The binder covers a mostly helical surface of a YcxB-like protein domain-containing protein from Veillonellaceae, where aromatic and aliphatic side chains lie beside several charged ones. It is an 87-residue minibinder that lays its first helix along this surface and adds a smaller patch from its second. All the structures and binding effects described here come from computation, and none has been measured.

The target sequence is: MEKCRWEDRFPCGNVEAELRNGVAFCRYMRVIFLGGGIYFFWLVLHEPFWGAKAENMALVIFCLWRIYRQQDIMCVIAAEGLIVRRQFATLREFWEEQVRPEKRFIFLPYEHIFYISPHWREIQMGEPVEGGIVIVPVHLQFLHKADKRRIVERIRSSGENEFKNNI

The starting binder sequence is: SASITIFINYVDRIQAYFDVYIFIDDKLEKLANAPESEKEELRKQVTKDITKEIAKHIAITIIHLAIIIYAILKDKEEKEKLKKELQ

This is the structural model for those sequences.
Amino acid sequence: MEKCRWEDRFPCGNVEAELRNGVAFCRYMRVIFLGGGIYFFWLVLHEPFWGAKAENMALVIFCLWRIYRQQDIMCVIAAEGLIVRRQFATLREFWEEQVRPEKRFIFLPYEHIFYISPHWREIQMGEPVEGGIVIVPVHLQFLHKADKRRIVERIRSSGENEFKNNI
Amino acid sequence: SASITIFINYVDRIQAYFDVYIFIDDKLEKLANAPESEKEELRKQVTKDITKEIAKHIAITIIHLAIIIYAILKDKEEKEKLKKELQ
Repeated sequence: MEKCRWEDRFPCGNVEAELRNGVAFCRYMRVIFLGGGIYFFWLVLHEPFWGAKAENMALVIFCLWRIYRQQDIMCVIAAEGLIVRRQFATLREFWEEQVRPEKRFIFLPYEHIFYISPHWREIQMGEPVEGGIVIVPVHLQFLHKADKRRIVERIRSSGENEFKNNI
Repeated sequence: SASITIFINYVDRIQAYFDVYIFIDDKLEKLANAPESEKEELRKQVTKDITKEIAKHIAITIIHLAIIIYAILKDKEEKEKLKKELQ
């Protein structure tokens, strides 16, 4: 965990920036999880069935865990490409993101980045793998607007591909 | 369980609200920064895009609310069955 130098893990070159979700979003989500935690704790106190009490207590703990983890790195801008956090699709991937988030990162070289969807949830790579464009599900929609512009400008400045994100 | 279902739908819809807010802000910024020769056409497109996004959000929220209501009703039904079995 503490030895998470991006240069040692990926062929990315020098790290130029580490981007986190915007402060407004993080504050918003912390309030939401706090409210959820209070609600589930109230249910622990008032629910008569032990199974339900245990479930609600687990949700309280998860809410507190999410409040602690709101400032995670979501994207890294490097010399040779981007390092992004993949969006989970299964329960196993969800737990992996909570317990071992370092395994959720993937390296995307600039020369292969073809398109970023307008809602920032998909990056399409122009390197076909047995049937065309590879779609990488990502979780970048909550980055600050300036950071999103920085990503687009960095990809365009590389000059290595037909990048199409003009929307 | 009902609590897990409520939690998942709650968090999803709250994040979706923020996502719609970001989408709208981005579209309005692009309109404000557009050249005057393109603003009328871009305004029409931006209005259309925002209207579609809001409608989609509302439709999905209604579905999530239905799922929450179903989970609550099913939980009540199961608890009443348990009470009958204990008597």

Each variant is made from the working design, the best one so far, and is compared with it. Edits always refer to binder positions.

What does I4Y do near the start of the first helix, where the isoleucine rests against target E55 and L59? Predicted affinity falls sharply, and the variant cannot be placed on the target with confidence. A plausible reason is that the bulky tyrosine ring does not fit the space that isoleucine fills.

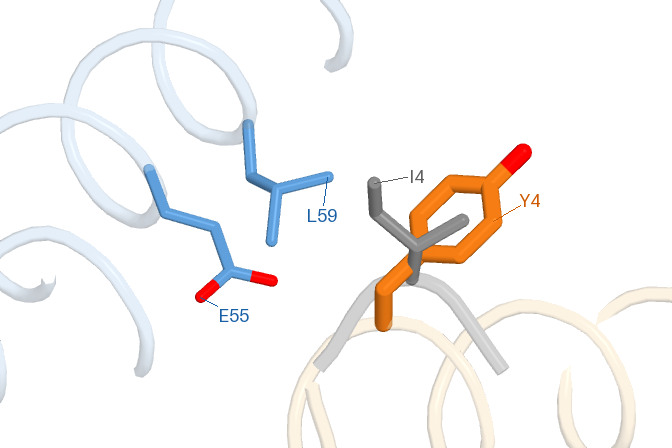
I4Y beside target E55 and L59, with the old side chain in gray, the new one in orange and target residues in blue. The close-ups each come from a single predicted structure, whose polar contacts are dashed; the text follows the consensus of the predictions, so the two can differ.

How does Y10N/D19N/D25G/K30G fare? Binder Y10 touches target I32, D19 pairs with target R121 and touches F142, D25 pairs with target K145, and K30 lies against target I167 and hydrogen-bonds to its backbone. The combination comes out far behind in the prediction, with no reliable binding arrangement. Lost salt bridges, lost packing and helix-loosening glycines could all contribute, but their effects cannot be separated.

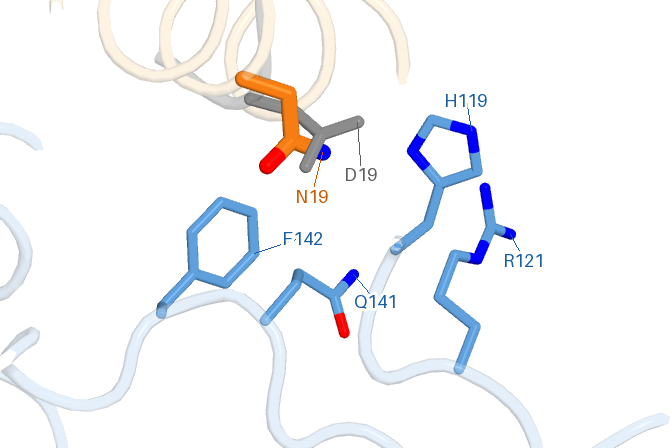
D19N with target H119, R121, Q141 and F142.

What about I4V, which shortens the side chain lying against target E55 and L59? This edit is predicted to be neutral, so the isoleucine stays. Valine still meets E55 but no longer reaches L59, suggesting that the position tolerates a little less bulk more readily than a large ring.

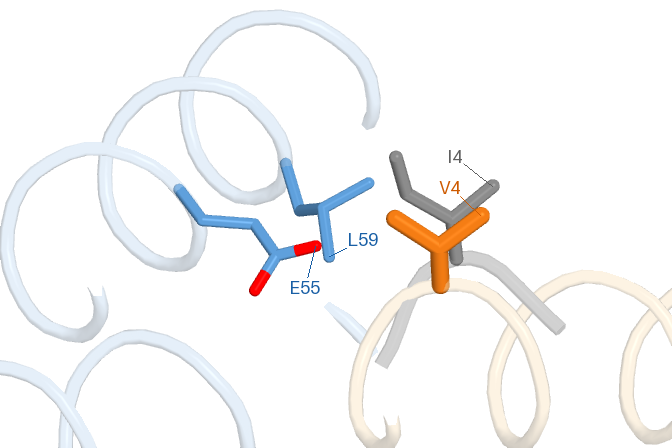
I4V next to target E55 and L59.

What follows from I4M/I22E/D25R/E29D? Binder I4 contacts target E55 and L59, I22 leans on target F142, and D25 and E29 both form salt bridges with target K145. The result is a large predicted loss, and the binder's placement becomes uncertain. Putting a charge against an aromatic ring and an arginine near a lysine may both be costly, though no single edit can be blamed.

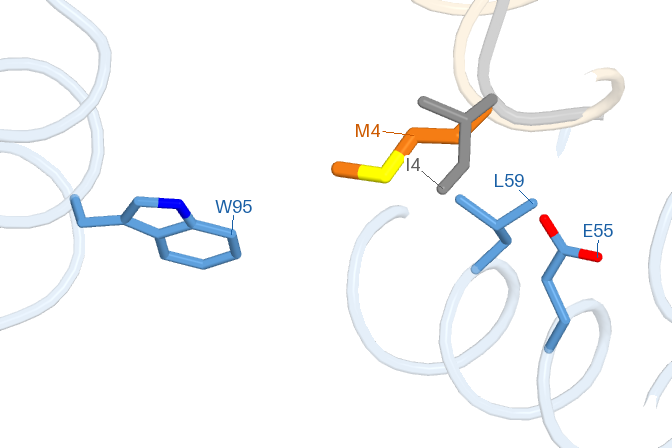
I4M among target E55, L59 and W95.

How does the interface respond to F7Q/I14F/F18L/K79V? Binder F7 sits among target F33, F40, L59, F62 and C63, while I14 meets target Y28 and I32, and F18 meets target F25, Y28 and F142. On the second helix, K79 pairs with target E47 and touches F49. This set is computed to be strongly unfavorable and yields no dependable model of the complex. Reshaping several hydrophobic contacts while removing a salt bridge probably disturbs too much at once.

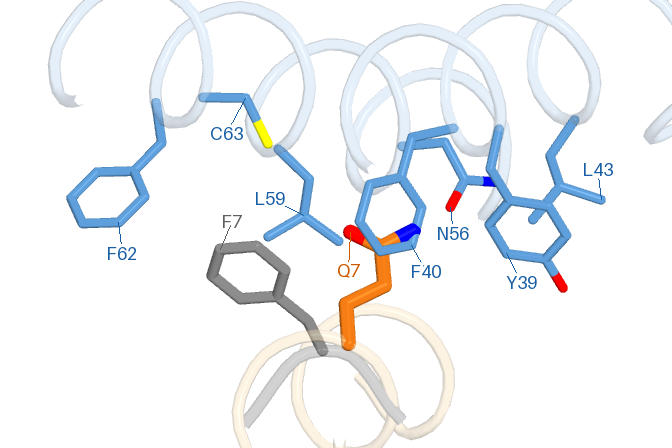
F7Q, with the variant laid onto the earlier design's pose, near target residues including F40, L59, F62 and C63.

Does it matter if D19E lengthens the acid that pairs with target R121 and touches F142? The variant comes out ahead in the prediction and becomes the working design. Glutamate keeps the same partners, so the contacts alone do not explain the gain. Its extra methylene may let it settle more comfortably against this patch.

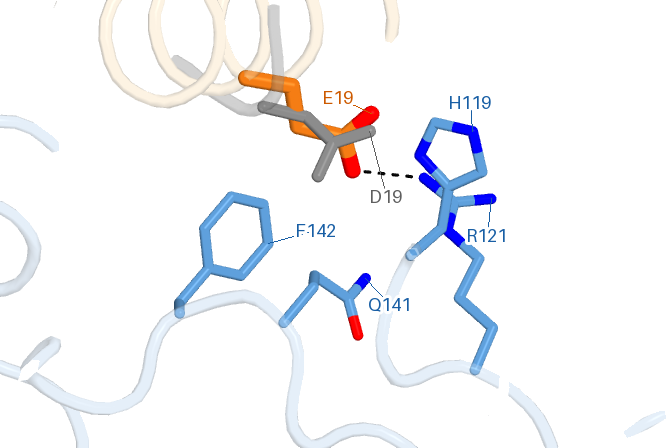
D19E alongside target H119, R121, Q141 and F142.

And what if E29D shortens the acid that pairs with target K145? Predicted affinity stays about level, and the working design keeps E29. Aspartate preserves the salt bridge, so either acid seems to serve. Elsewhere, binder Y10 gains a hydrogen bond to the backbone of target I32 and binder Y17 meets target Y28, without a net benefit.

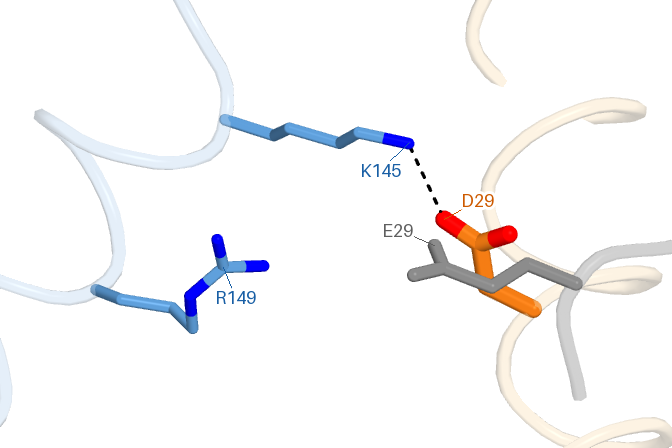
E29D with target K145 and R149.

What happens when E19K reverses the charge of the residue that bridges to target R121 and rests on F142? The reversal is predicted to be neutral, and E19 is retained. Lysine puts a positive charge near R121 but still lies against F142. The same extra contacts from binder Y10 and Y17 appear, along with one from binder S3 to target F40, and these may offset some repulsion. Since glutamate and lysine fare alike and both are longer than aspartate, reach may matter more than charge here.

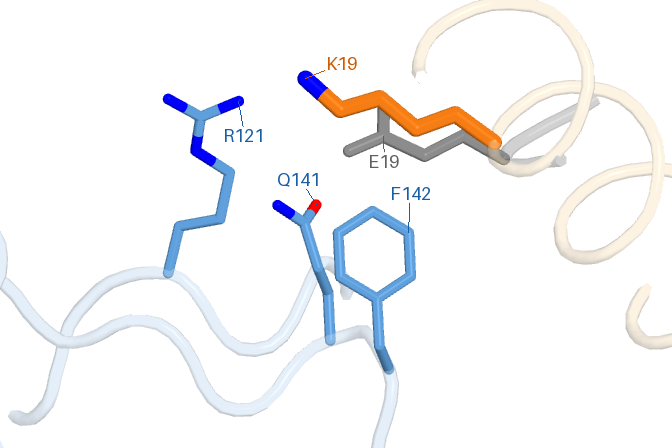
E19K near target R121, Q141 and F142.

What is the effect of D26N, at a first-helix position with no consistent target contact? The prediction is essentially unchanged, and the edit is not carried forward. Asparagine only grazes target K145, while binder S3 again picks up target F40. Position 26 is probably too peripheral for this substitution to matter.

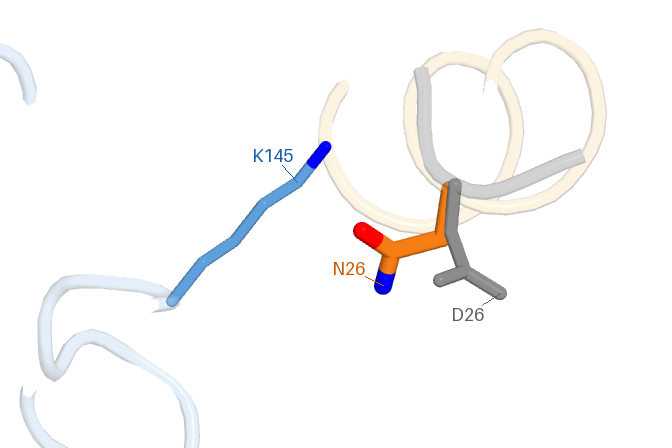
D26N and target K145.

How does F7V fare in the cluster of target F33, F40, L59, F62 and C63 that surrounds the phenylalanine? It is predicted to be deleterious. Valine reaches only F40 and L59, and is likely too small to fill this hydrophobic pocket.

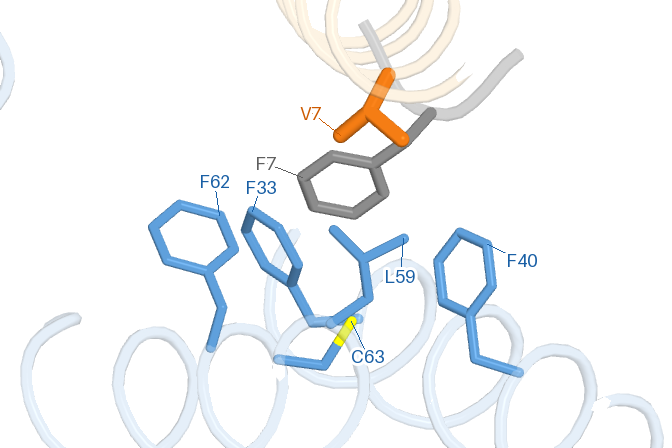
F7V amid target F33, F40, L59, F62 and C63.

What comes of S1A/S3F/F18M/E29K? Binder S1 and S3 hydrogen-bond to target E55 and N56 respectively, F18 nestles among target A24, F25, Y28 and F142, and E29 pairs with target K145. Predicted affinity drops steeply, leaving no trustworthy picture of the new contacts. The set removes both serine hydroxyls, replaces a well-packed ring and reverses a charge, and any of these may share the cost.

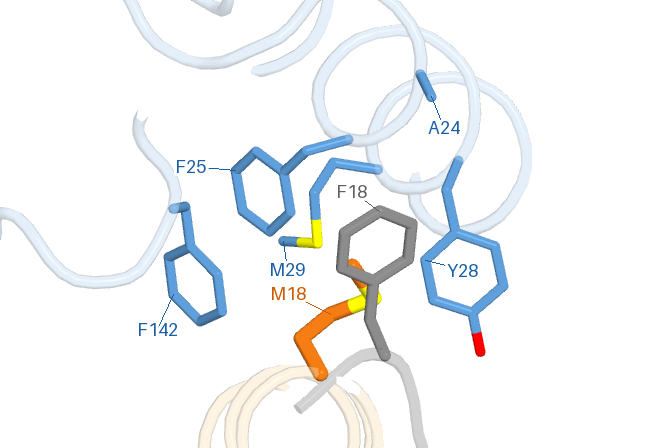
F18M with target A24, F25, Y28, M29 and F142.

What does E29K do alone, replacing the glutamate that bridges to target K145? It comes out behind in the prediction, so E29 stays. The new lysine sits close to K145, presumably turning attraction into repulsion, which fits the earlier tolerance of aspartate. This loss is smaller than that of the preceding combination, implying that the other edits there added a cost of their own.

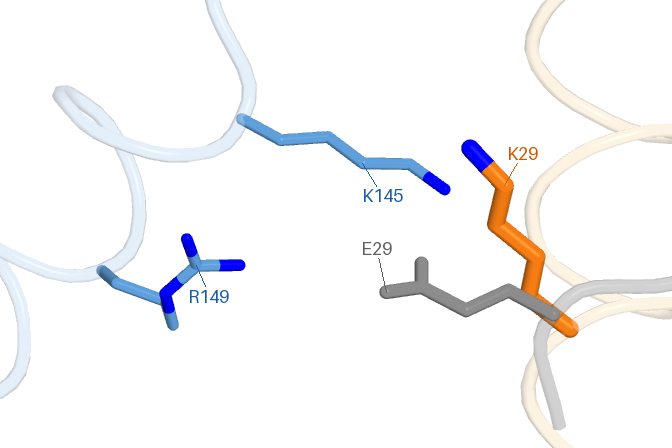
E29K beside target K145 and R149.

What about I14A, which trims a residue that touches target Y28 and I32 and makes a backbone hydrogen bond to Y28? The outcome is a large predicted gain, and A14 joins E19 in the working design. Alanine keeps all of those contacts. In addition, binder Y10 hydrogen-bonds to the backbone of target I32, Y17 rests on target Y28, and E29 forms a salt bridge with target R149.

A small, helix-favoring residue may let the whole helix seat more closely. The Y10 and Y17 contacts also appear in neutral variants, so they are unlikely to explain the gain by themselves.

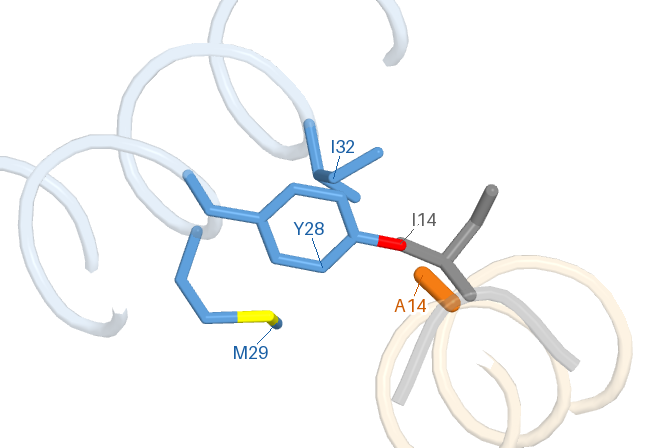
I14A facing target Y28, M29 and I32.

How does I6V/F7L/Y17W/F18Y compare? Binder I6 just brushes target Y39, F7 occupies the pocket around target F40 and F62, Y17 lies on target Y28, and F18 contacts target A24, F25, Y28 and F142. Together the edits are computed to be favorable, and all four enter the working design.

Binder Y18 keeps the ring's contacts and adds a hydrogen bond to the backbone of target F25. Binder L7 touches only F40 and F62, while V6 and W17 skim target Y39 and Y28 respectively. Binder I4 also shifts from target E55 to L59, and E19 loses a hydrogen bond to target Q141. The new tyrosine hydroxyl is an appealing explanation, but no variant isolates it.

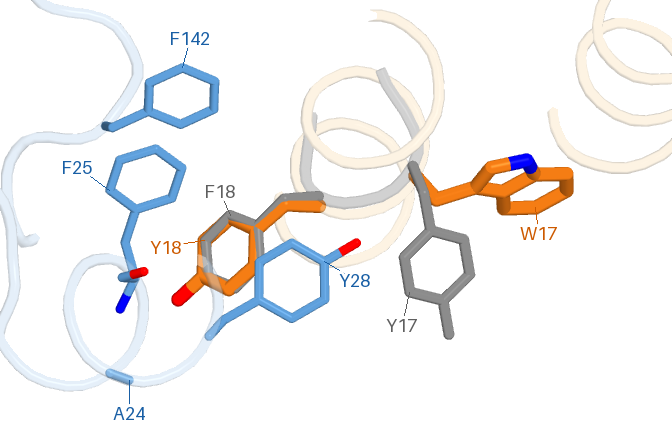
F18Y and Y17W with target A24, F25, Y28 and F142.

What happens when L7F puts phenylalanine back in place of the leucine touching target F40 and F62? Predicted affinity hardly moves, so L7 stays. The ring regains target F33, L59 and C63, while binder I4 moves from target L59 back to E55. Leucine apparently fills the pocket well enough, which suggests that the preceding gain arises among the other three edits.

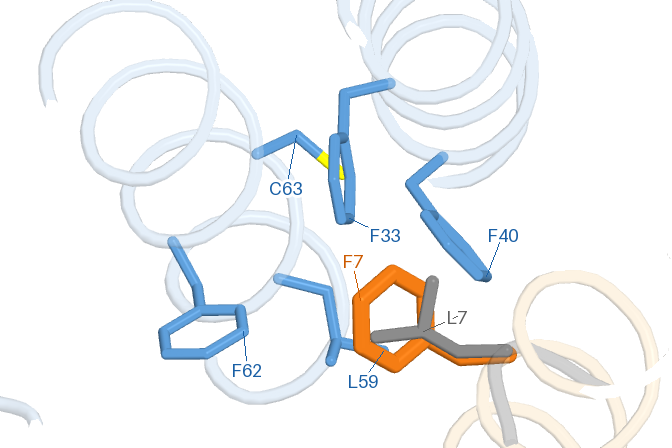
L7F among target F33, F40, L59, F62 and C63.

The best design overall carries I6V/F7L/I14A/Y17W/F18Y/D19E. It comes out far ahead of the start in the prediction, and its interface is modelled with confidence.

Its sequence is: SASITVLINYVDRAQAWYEVYIFIDDKLEKLANAPESEKEELRKQVTKDITKEIAKHIAITIIHLAIIIYAILKDKEEKEKLKKELQ

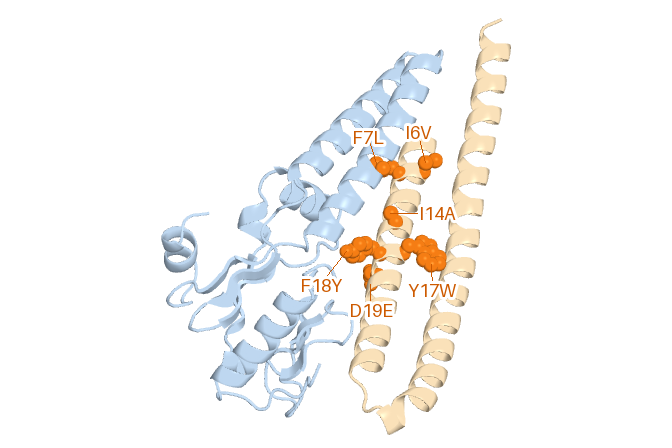
The whole final complex, with the target in pale blue, the binder in pale orange and side chains that differ from the start as orange spheres.

Against this target, the predictions favor a first helix with carefully sized hydrophobic side chains. They prefer isoleucine or valine at binder position 4, leucine or phenylalanine at 7, and alanine over isoleucine at 14, opposite target Y28 and I32. Tyrosine at 18 fits against target F25, Y28 and F142, although its support comes only from combined edits. Position 29 does best with an acid facing target K145, whereas position 19 seems to favor a longer side chain of either charge.

The modelled interface also rests on binder S1, S3, Y10, V11, Q15, I22 and D25, and on K79, L82 and K83 around target F49, none of which is tested alone. The predictions argue against tyrosine at 4, a side chain as small as valine at 7, and a positive charge at 29.